Shaping an antibody interface against a PqqD family protein

The target is a PqqD family protein from Ignavibacteriota, and the sequence used may be one domain of it. Its site is a largely helical, glutamate-rich stretch that includes a short loop.

Target sequence: MSTFFIPENLAVSDSGFLFLPNTGETFSLNEMGRVIFRMLQQKRSEEEIIAEICSEYQVDRSIVSRDVDDFVSQLKNYSLIKVA

Starting antibody Fv: VH: DVQLQESGPSLVKPSQTLSLTCSVTGDSVTARAWSWIRKFPGNRLEYMGYVIFTGEPHYNPSLKSRISITRDTSKNQYYLDLNSVTTEDTATYYCANGSRNYWGQGTLVTVSA VL: DIVLTQSPATLSVTPGNSVSLSCRASQSIELFLHWYQQKSHESPRLLIKAASVLLSGIPSRFSGSGSGTDFTLSINSVETEDFGMYFCQQYYTTSKTFGGGTKLEIK

Structure prediction before any mutation:
């Protein structure tokens, strides 16, 4: 499982509004995206994120794993997280 | 404020069906998974089964031939039916969502001739 | 089906001392483990979710660790209200199996 980190210059609001000072780009997270992103900010591993989401929402592990993978991929595509 | 309350008989004869009701208030029976868990006299816990938000049940394999978990969304209730009971089914029965720490008070059901 | 083996079956401790309770799974359950406490005449209470995440309102003397097949619940400086039954429970499969429990009692 790859380790992720949040870029140093990314500004994050409590409402999930993201701002990259270097590019001036802004992004908005949906509700589940905000939950996952908060755990990434807390340095939680993907395994930890999946286990907690499955506990909180009683959703099947395979569905959660796929959705987390898809979300992380989107964050990487927009340079909102980096692989260590 | 979420509350769960078990109701049903406290005494059931062997070979009969044990039927219990869980009344849910403060949350919707369709919003979460809801479980039946029992505690035997020797302090052993058994996860009997649960129903997920779609209404699909999942059962402990040791009980799958005897157990049924259903719900009534209009009454915001869910149910346990355990067929062909024996004295080994004497236990305190809880309705619960353990991962959210929602528990009923528990109801003791004694299976005795 | 996944079997959870808790050891020891009974643990006698003098208040103020620290203890560790073991839970071992018959196959990997990753981090999909909860720890519950149940005192006499009470419903179970969730202490730790996802192997190591302490629930709000639970004293910080409780902690959980482990992954895969080996898990530990630790209690630093046991207090008199801590005596009772402790259960691990897996939520990796739909059977949601409980361990056999460890009774924590006063020495």
């Amino acid at each position: 499982m790859s380790t992720f980190f949040i870029p140093e210059n990314l500004a994050v609001s409590d409402s999930g509004f993201l701002f990259l000072p270097n590019t001036g780009e802004t992004f908005s997270l949906n509700e589940m995206g905000r939950v996952i992103f908060r755990m990434l900010q807390q340095k939680r591993s993907e395994e930890e994120i999946i286990a907690e989401i499955c506990s909180e929402y009683q959703v099947d592990r395979s569905i959660v794993s796929r959705d987390v993978d898809d979300f992380v991929s989107q964050l990487k595509n927009y340079s909102l997280i980096k692989v260590a | 404020d979420v509350q769960l309350q078990e109701s049903g008989p406290s005494l059931v004869k062997p070979s009969q069906t044990l039927s219990l009701t869980c009344s849910v208030t403060g949350d919707s029976v369709t919003a979460r998974a809801w479980s039946w868990i029992r505690k035997f006299p020797g302090n052993r816990l058994e996860y009997m089964g649960y129903v997920i938000f779609t209404g699909e049940p999942h059962y402990n394999p040791s009980l799958k031939s005897r157990i049924s978990i259903t719900r009534d969304t209009s009454k915001n209730q869910y149910y346990l039916d355990l067929n062909s009971v024996t004295t080994e089914d004497t236990a305190t029965y809880y309705c619960a969502n353990g991962s959210r720490n929602y528990w009923g008070q528990g109801t003791l059901v004694t299976v005795s001739a | 089906d996944i079997v959870l083996t808790q050891s020891p079956a009974t643990l006698s401790v003098t208040p103020g001392n620290s203890v560790s309770l073991s839970c071992r799974a018959s196959q990997s359950i990753e981090l999909f483990l909860h720890w519950y406490q149940q005192k006499s005449h009470e419903s179970p209470r969730l202490l730790i979710k996802a192997a190591s995440v302490l629930l709000s309102g639970i004293p910080s003397r409780f902690s959980g660790s482990g992954s895969g097949t080996d898990f530990t619940l630790s209690i630093n400086s046991v207090e008199t209200e801590d005596f009772g039954m402790y259960f691990c429970q897996q939520y990796y499969t739909t059977s949601k199996t409980f361990g056999g429990g460890t009774k924590l009692e006063i020495k």

Residues are numbered sequentially along each chain, without an antibody numbering scheme. Structures and outcomes alike are computed, not measured: each effect comes from comparing how predicted interfaces score.

At the start, the light chain lies along the target helix from Glu47 to Glu56 and reaches Arg61, while the heavy chain meets the end of that helix and loop residue Gln58. Each variant is made from the incumbent, the best design so far, and compared with it.

We begin with methionine in place of light-chain Phe32, a CDR-L1 residue resting against target Ala51, Cys54 and Arg61. Predicted binding is essentially unchanged, and the incumbent stays. Methionine reaches the same residues, although light-chain CDR-L2 loses contact with target Ala51 and Glu52, and light-chain Glu30 approaches the like-charged target Glu47. A flexible hydrophobic side chain can apparently stand in for the ring.

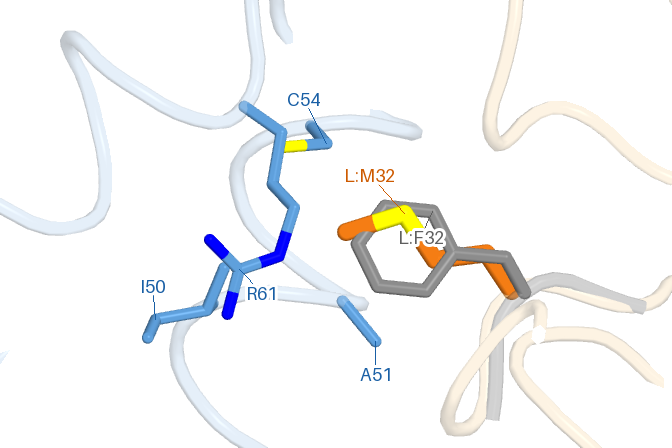
Methionine (orange, new) in place of light-chain Phe32 (gray, old), with target Ile50, Ala51, Cys54 and Arg61 in blue. The close-ups each come from a single predicted structure, whose polar contacts are dashed; the text goes by what most predictions agree on, which may be fewer bonds.

Next comes leucine in place of light-chain Tyr92, which lies against target Arg61 from CDR-L3. The variant scores level with the incumbent and is set aside. Leucine also contacts Arg61, suggesting that this contact needs neither a ring nor a hydroxyl.

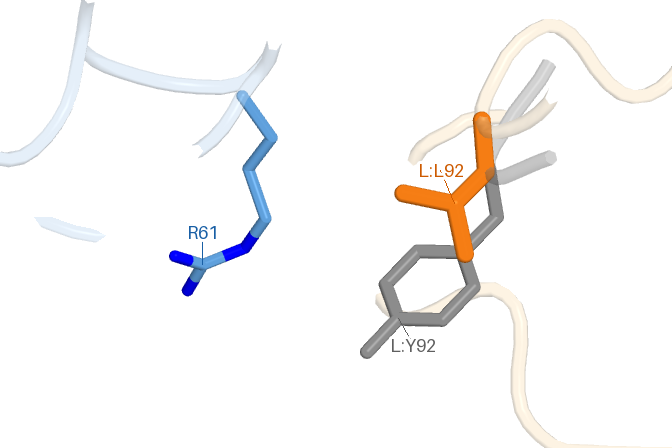
Leucine in place of light-chain Tyr92, beside target Arg61.

Now consider isoleucine in place of heavy-chain Pro57, a CDR-H2 residue with no persistent target contact. Predicted binding is improved, and this becomes the incumbent. Isoleucine does not engage the target either, but heavy-chain Tyr50 and Ile52 now settle against target Gln58, which loses its hydrogen bond to heavy-chain Ser99. Proline restricts the backbone, so replacing it may let the loop fit better around Gln58.

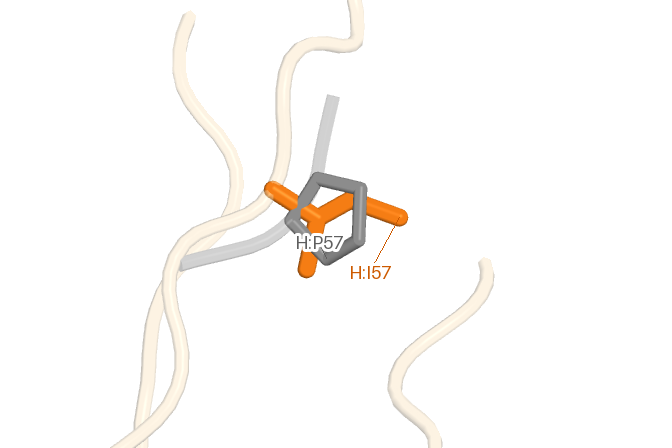
Isoleucine in place of heavy-chain Pro57, with the old binder laid onto the new pose and no target residue near enough to draw.

One variant combines light-chain substitutions: proline in place of Leu31, glutamine in place of Phe32, glycine in place of Tyr91 and tryptophan in place of Tyr92. The old residues together cover target Glu47, Glu48, Ile50, Ala51, Cys54, Ser55 and Arg61, and Tyr91 hydrogen-bonds to the Ala51 backbone. It scores far below the incumbent and is dropped. Its placement is too uncertain to describe contacts. Loss of hydrophobic cover on the helix is a plausible cause, but no single substitution can be blamed.

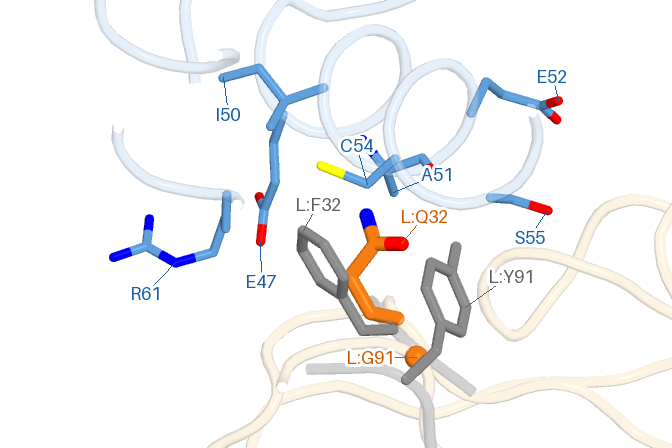
Glutamine in place of light-chain Phe32 and glycine in place of light-chain Tyr91, laid onto the earlier pose near target Ile50, Ala51, Cys54, Ser55 and Arg61.

In CDR-H3, take alanine in place of heavy-chain Ser99, which hydrogen-bonds to the backbone of target Ser55. The substitution is predicted to be harmless, but is not adopted. Alanine only grazes Ser55, so the hydrogen bond seems to contribute little.

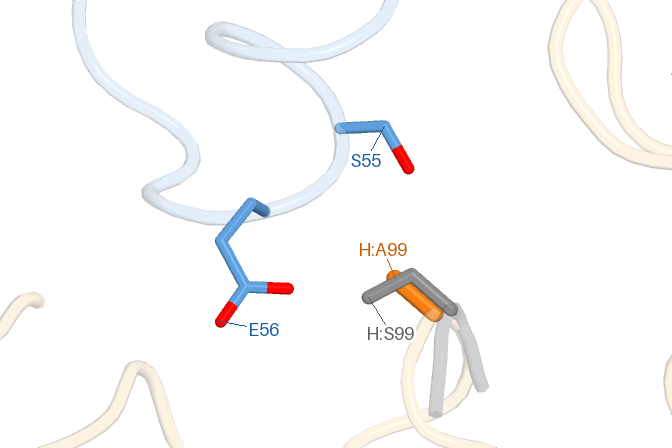
Alanine in place of heavy-chain Ser99, with target Ser55 and Glu56.

Serine in place of heavy-chain Ala31 alters a CDR-H1 position that has no stable contact with the target. Predicted binding stays about the same, and the incumbent remains. The added hydroxyl finds no lasting target partner.

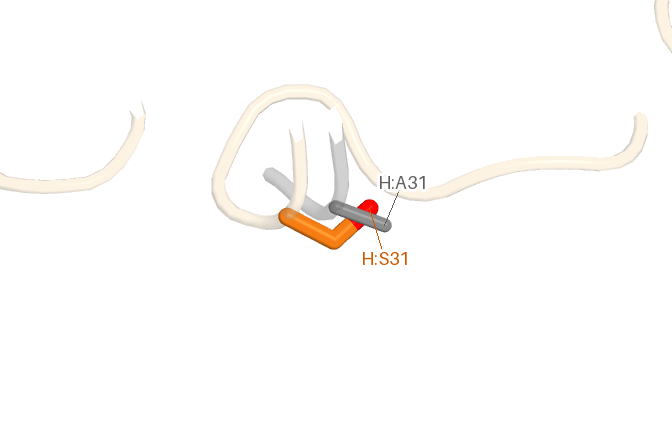
Serine in place of heavy-chain Ala31, with no target residue close enough to show.

Another variant has phenylalanine in place of light-chain Leu31, which sits against target Glu47 and Glu48. Predicted binding is reduced, so leucine stays. The ring keeps both neighbours and also reaches target Ala51, so the contacts do not explain the loss. Touching more of the target need not mean fitting it better.

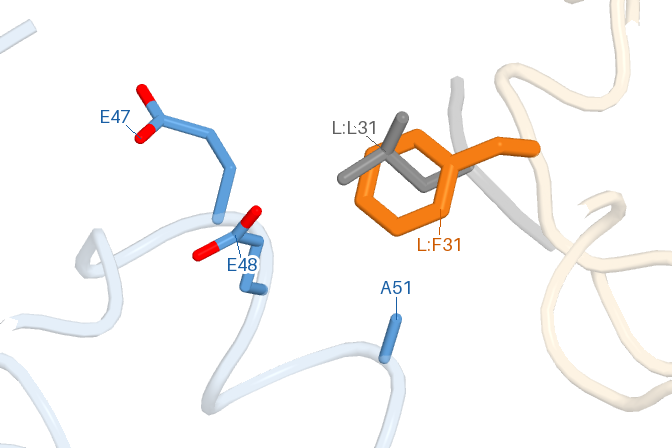
Phenylalanine in place of light-chain Leu31, with target Glu47, Glu48 and Ala51.

Back in CDR-H2, we have asparagine in place of heavy-chain Tyr50, which leans on target Gln58. This variant scores above the incumbent and replaces it. Asparagine hydrogen-bonds to Gln58, while heavy-chain Ser99 loses its bond to the target Ser55 backbone. Amides can both donate and accept hydrogen bonds, and that polar match probably accounts for the gain in this setting.

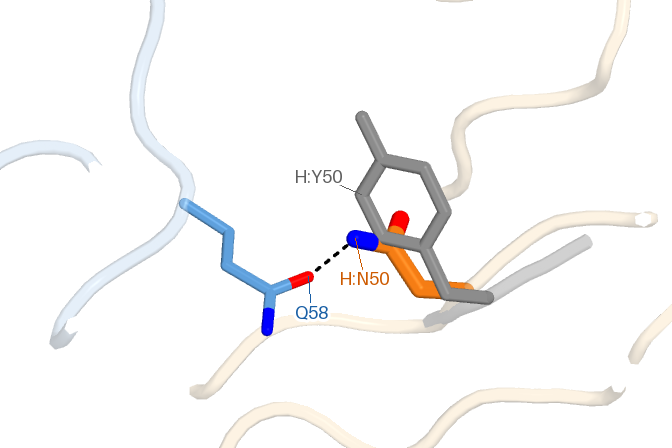
Asparagine in place of heavy-chain Tyr50, beside target Gln58.

Target Gln58 also has a hydrogen-bond partner in CDR-L3, changed by putting tyrosine in place of light-chain Lys96. Predicted binding is about unchanged, and the variant is not kept. Tyrosine rests against Gln58, and heavy-chain framework Tyr47 now supplies a hydrogen bond to it. One arrangement seems to compensate for the other.

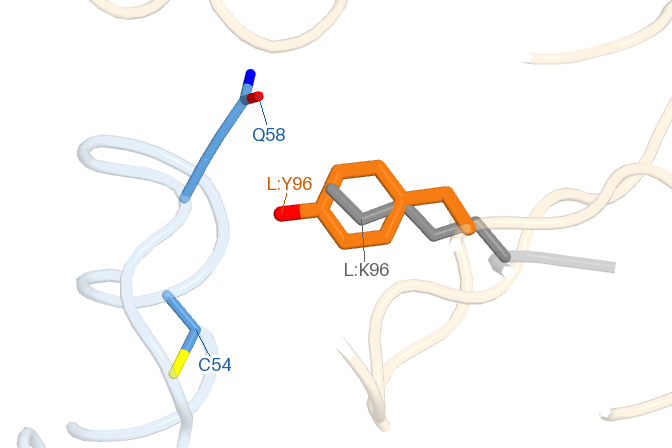
Tyrosine in place of light-chain Lys96, with target Cys54 and Gln58.

Isoleucine in place of heavy-chain Val29 enlarges a CDR-H1 residue that makes no regular target contact. It scores alongside the incumbent, which stays. Isoleucine likewise remains out of contact, and a new backbone hydrogen bond between light-chain Tyr92 and target Arg61 brings no evident benefit.

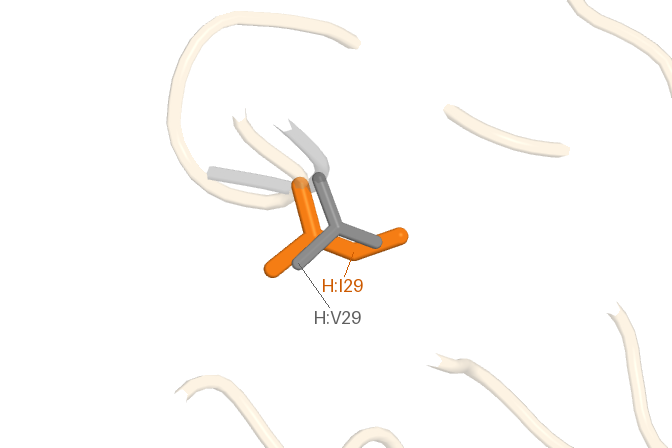
Isoleucine in place of heavy-chain Val29, with no target residue within drawing range.

Another light-chain combination puts aspartate in place of Glu30, tryptophan in place of Phe32, serine in place of His34 and lysine in place of Val53. Glu30 and His34 lightly brush target Arg61 and Ser55 respectively, Val53 meets target Glu52, and Phe32 covers target Ile50, Ala51, Cys54 and Arg61. Predicted binding is greatly reduced, and the variant is discarded. No reliable binding position emerges. Tryptophan might crowd the helix, but its effect cannot be separated from the others.

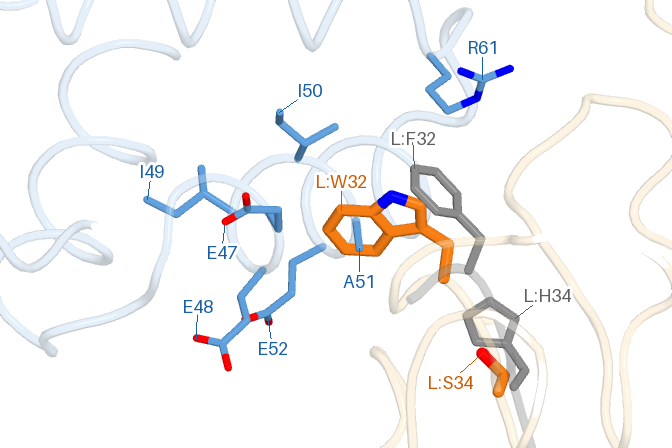
Tryptophan in place of light-chain Phe32 and serine in place of light-chain His34, laid onto the earlier pose near target Glu47, Ile50, Ala51, Glu52 and Arg61.

Now take only alanine in place of light-chain Phe32, over that same target patch. The substitution is predicted to be harmful, and phenylalanine is retained. Alanine loses hold of the patch. A salt bridge from light-chain Glu30 to target Arg61 and the bond from heavy-chain Ser99 to target Ser55 return without making up the difference. Since methionine is tolerated, the position probably needs hydrophobic reach more than aromaticity.

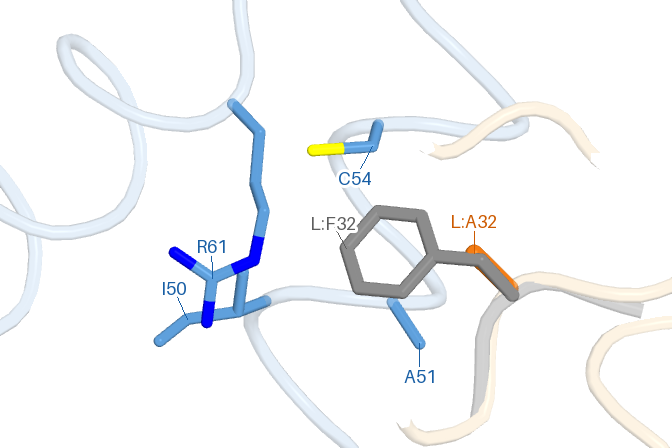
Alanine in place of light-chain Phe32, with target Ile50, Ala51, Cys54 and Arg61.

Glutamine in place of heavy-chain Ser35 lengthens a CDR-H1 residue that only just reaches target Gln58. The variant scores about even, so serine stays. Glutamine contacts Gln58 and hydrogen-bonds to it, but light-chain Lys96 loses its own bond there. This looks like an exchange of partners with no net gain.

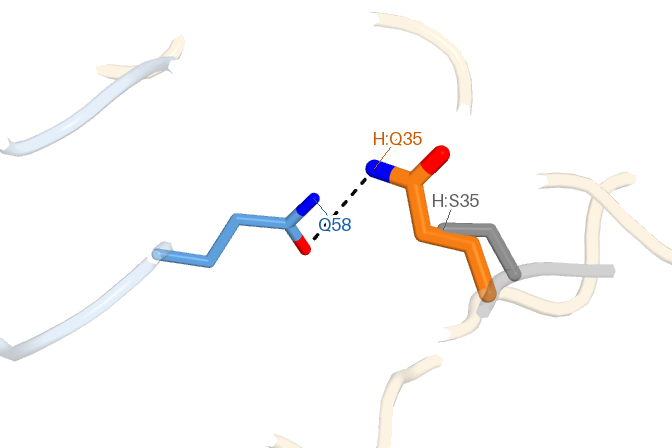
Glutamine in place of heavy-chain Ser35, beside target Gln58.

A variant spanning both chains has tyrosine in place of heavy-chain Asn50, alanine in place of heavy-chain Ser99, glycine in place of light-chain Glu30 and tyrosine in place of light-chain Lys96. Beforehand, Asn50 and Lys96 hydrogen-bond to target Gln58, Ser99 skims target Ser55 and Glu56, and Glu30 skims target Arg61. Predicted binding is improved, and all four substitutions pass into the new incumbent.

Both tyrosines now lie against Gln58, and heavy-chain Tyr47 hydrogen-bonds to it. Heavy-chain Arg32 gains a salt bridge with target Glu56 and light-chain His34 closes on target Ser55, while the new alanine and glycine make only glancing contact. Taken singly in earlier backgrounds, heavy-chain Tyr50 scores below asparagine, and heavy-chain Ala99 and light-chain Tyr96 are neutral. The tyrosines may therefore cooperate, but light-chain Gly30 is never tested alone, and the credit belongs to the set.

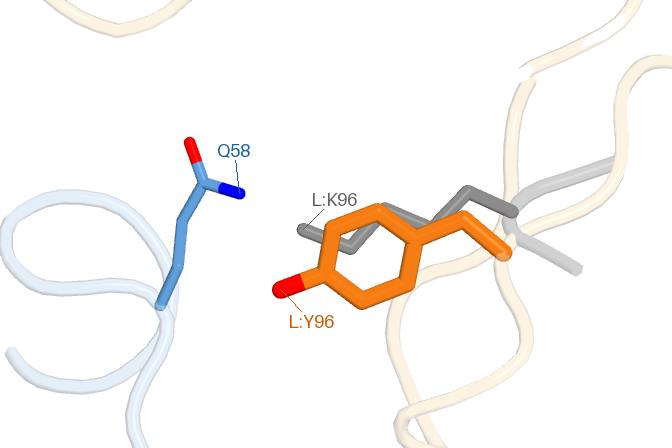
Tyrosine in place of light-chain Lys96 within the combined variant, beside target Gln58.

Consider then leucine in place of heavy-chain Ser35, still at the fringe of target Gln58. It scores below the incumbent and is not carried forward. Leucine hardly engages Gln58, and heavy-chain Tyr47, Arg32 and Phe53 lose their respective interactions with target Gln58, Glu56 and Tyr57. Glutamine is tolerated here in the earlier background, so leucine's branched, nonpolar character may matter more than its size.

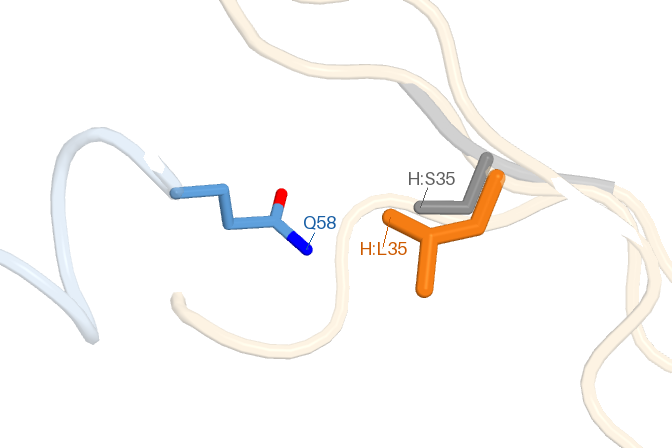
Leucine in place of heavy-chain Ser35, beside target Gln58.

The best design overall is thus the variant with combined substitutions in both chains: VH: DVQLQESGPSLVKPSQTLSLTCSVTGDSVTARAWSWIRKFPGNRLEYMGYVIFTGEIHYNPSLKSRISITRDTSKNQYYLDLNSVTTEDTATYYCANGARNYWGQGTLVTVSA VL: DIVLTQSPATLSVTPGNSVSLSCRASQSIGLFLHWYQQKSHESPRLLIKAASVLLSGIPSRFSGSGSGTDFTLSINSVETEDFGMYFCQQYYTTSYTFGGGTKLEIK

It differs from the start by heavy-chain Ile57 and Ala99 and light-chain Gly30 and Tyr96, with heavy-chain position 50 back at tyrosine. It scores far above the starting design, although its predicted interface is only moderately confident.

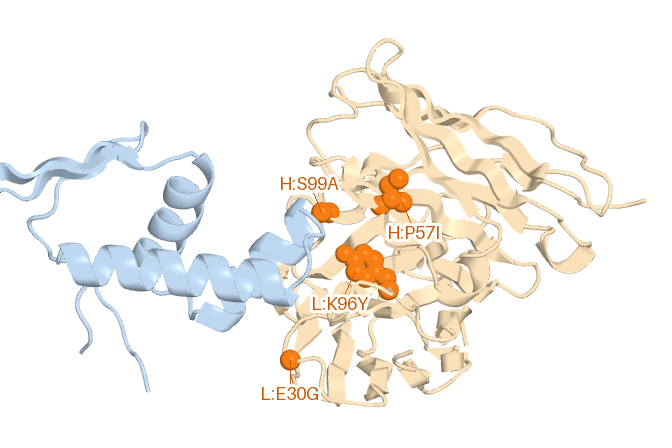
The final complex, with the target pale blue, the binder pale orange and side chains that differ from the start as orange spheres.

On the target helix, the predictions favor hydrophobic cover from the light chain. Position 32 wants phenylalanine or methionine over target Ala51, Cys54 and Arg61. Beside it, light-chain Tyr91 covers the helix and bonds to its backbone, though it is never changed alone. Light-chain position 31 prefers leucine to phenylalanine, and position 92 accepts tyrosine or leucine against target Arg61.

Around target Gln58, they favor close packing together with a hydrogen-bond partner. The best design supplies the packing through heavy-chain Ala33, Tyr50 and Ile52 and light-chain Tyr96, and the bond through heavy-chain Tyr47, with heavy-chain Ile57 apparently helping indirectly. Positive side chains meet the acidic residues: heavy-chain Arg32 and Arg100 pair with target Glu56, and light-chain Lys49 with target Glu52, although no variant tests them directly.

The predictions argue against alanine at light-chain position 32, leucine at heavy-chain position 35, where serine or glutamine serves, and replacing several of the light chain's helix-facing residues at once.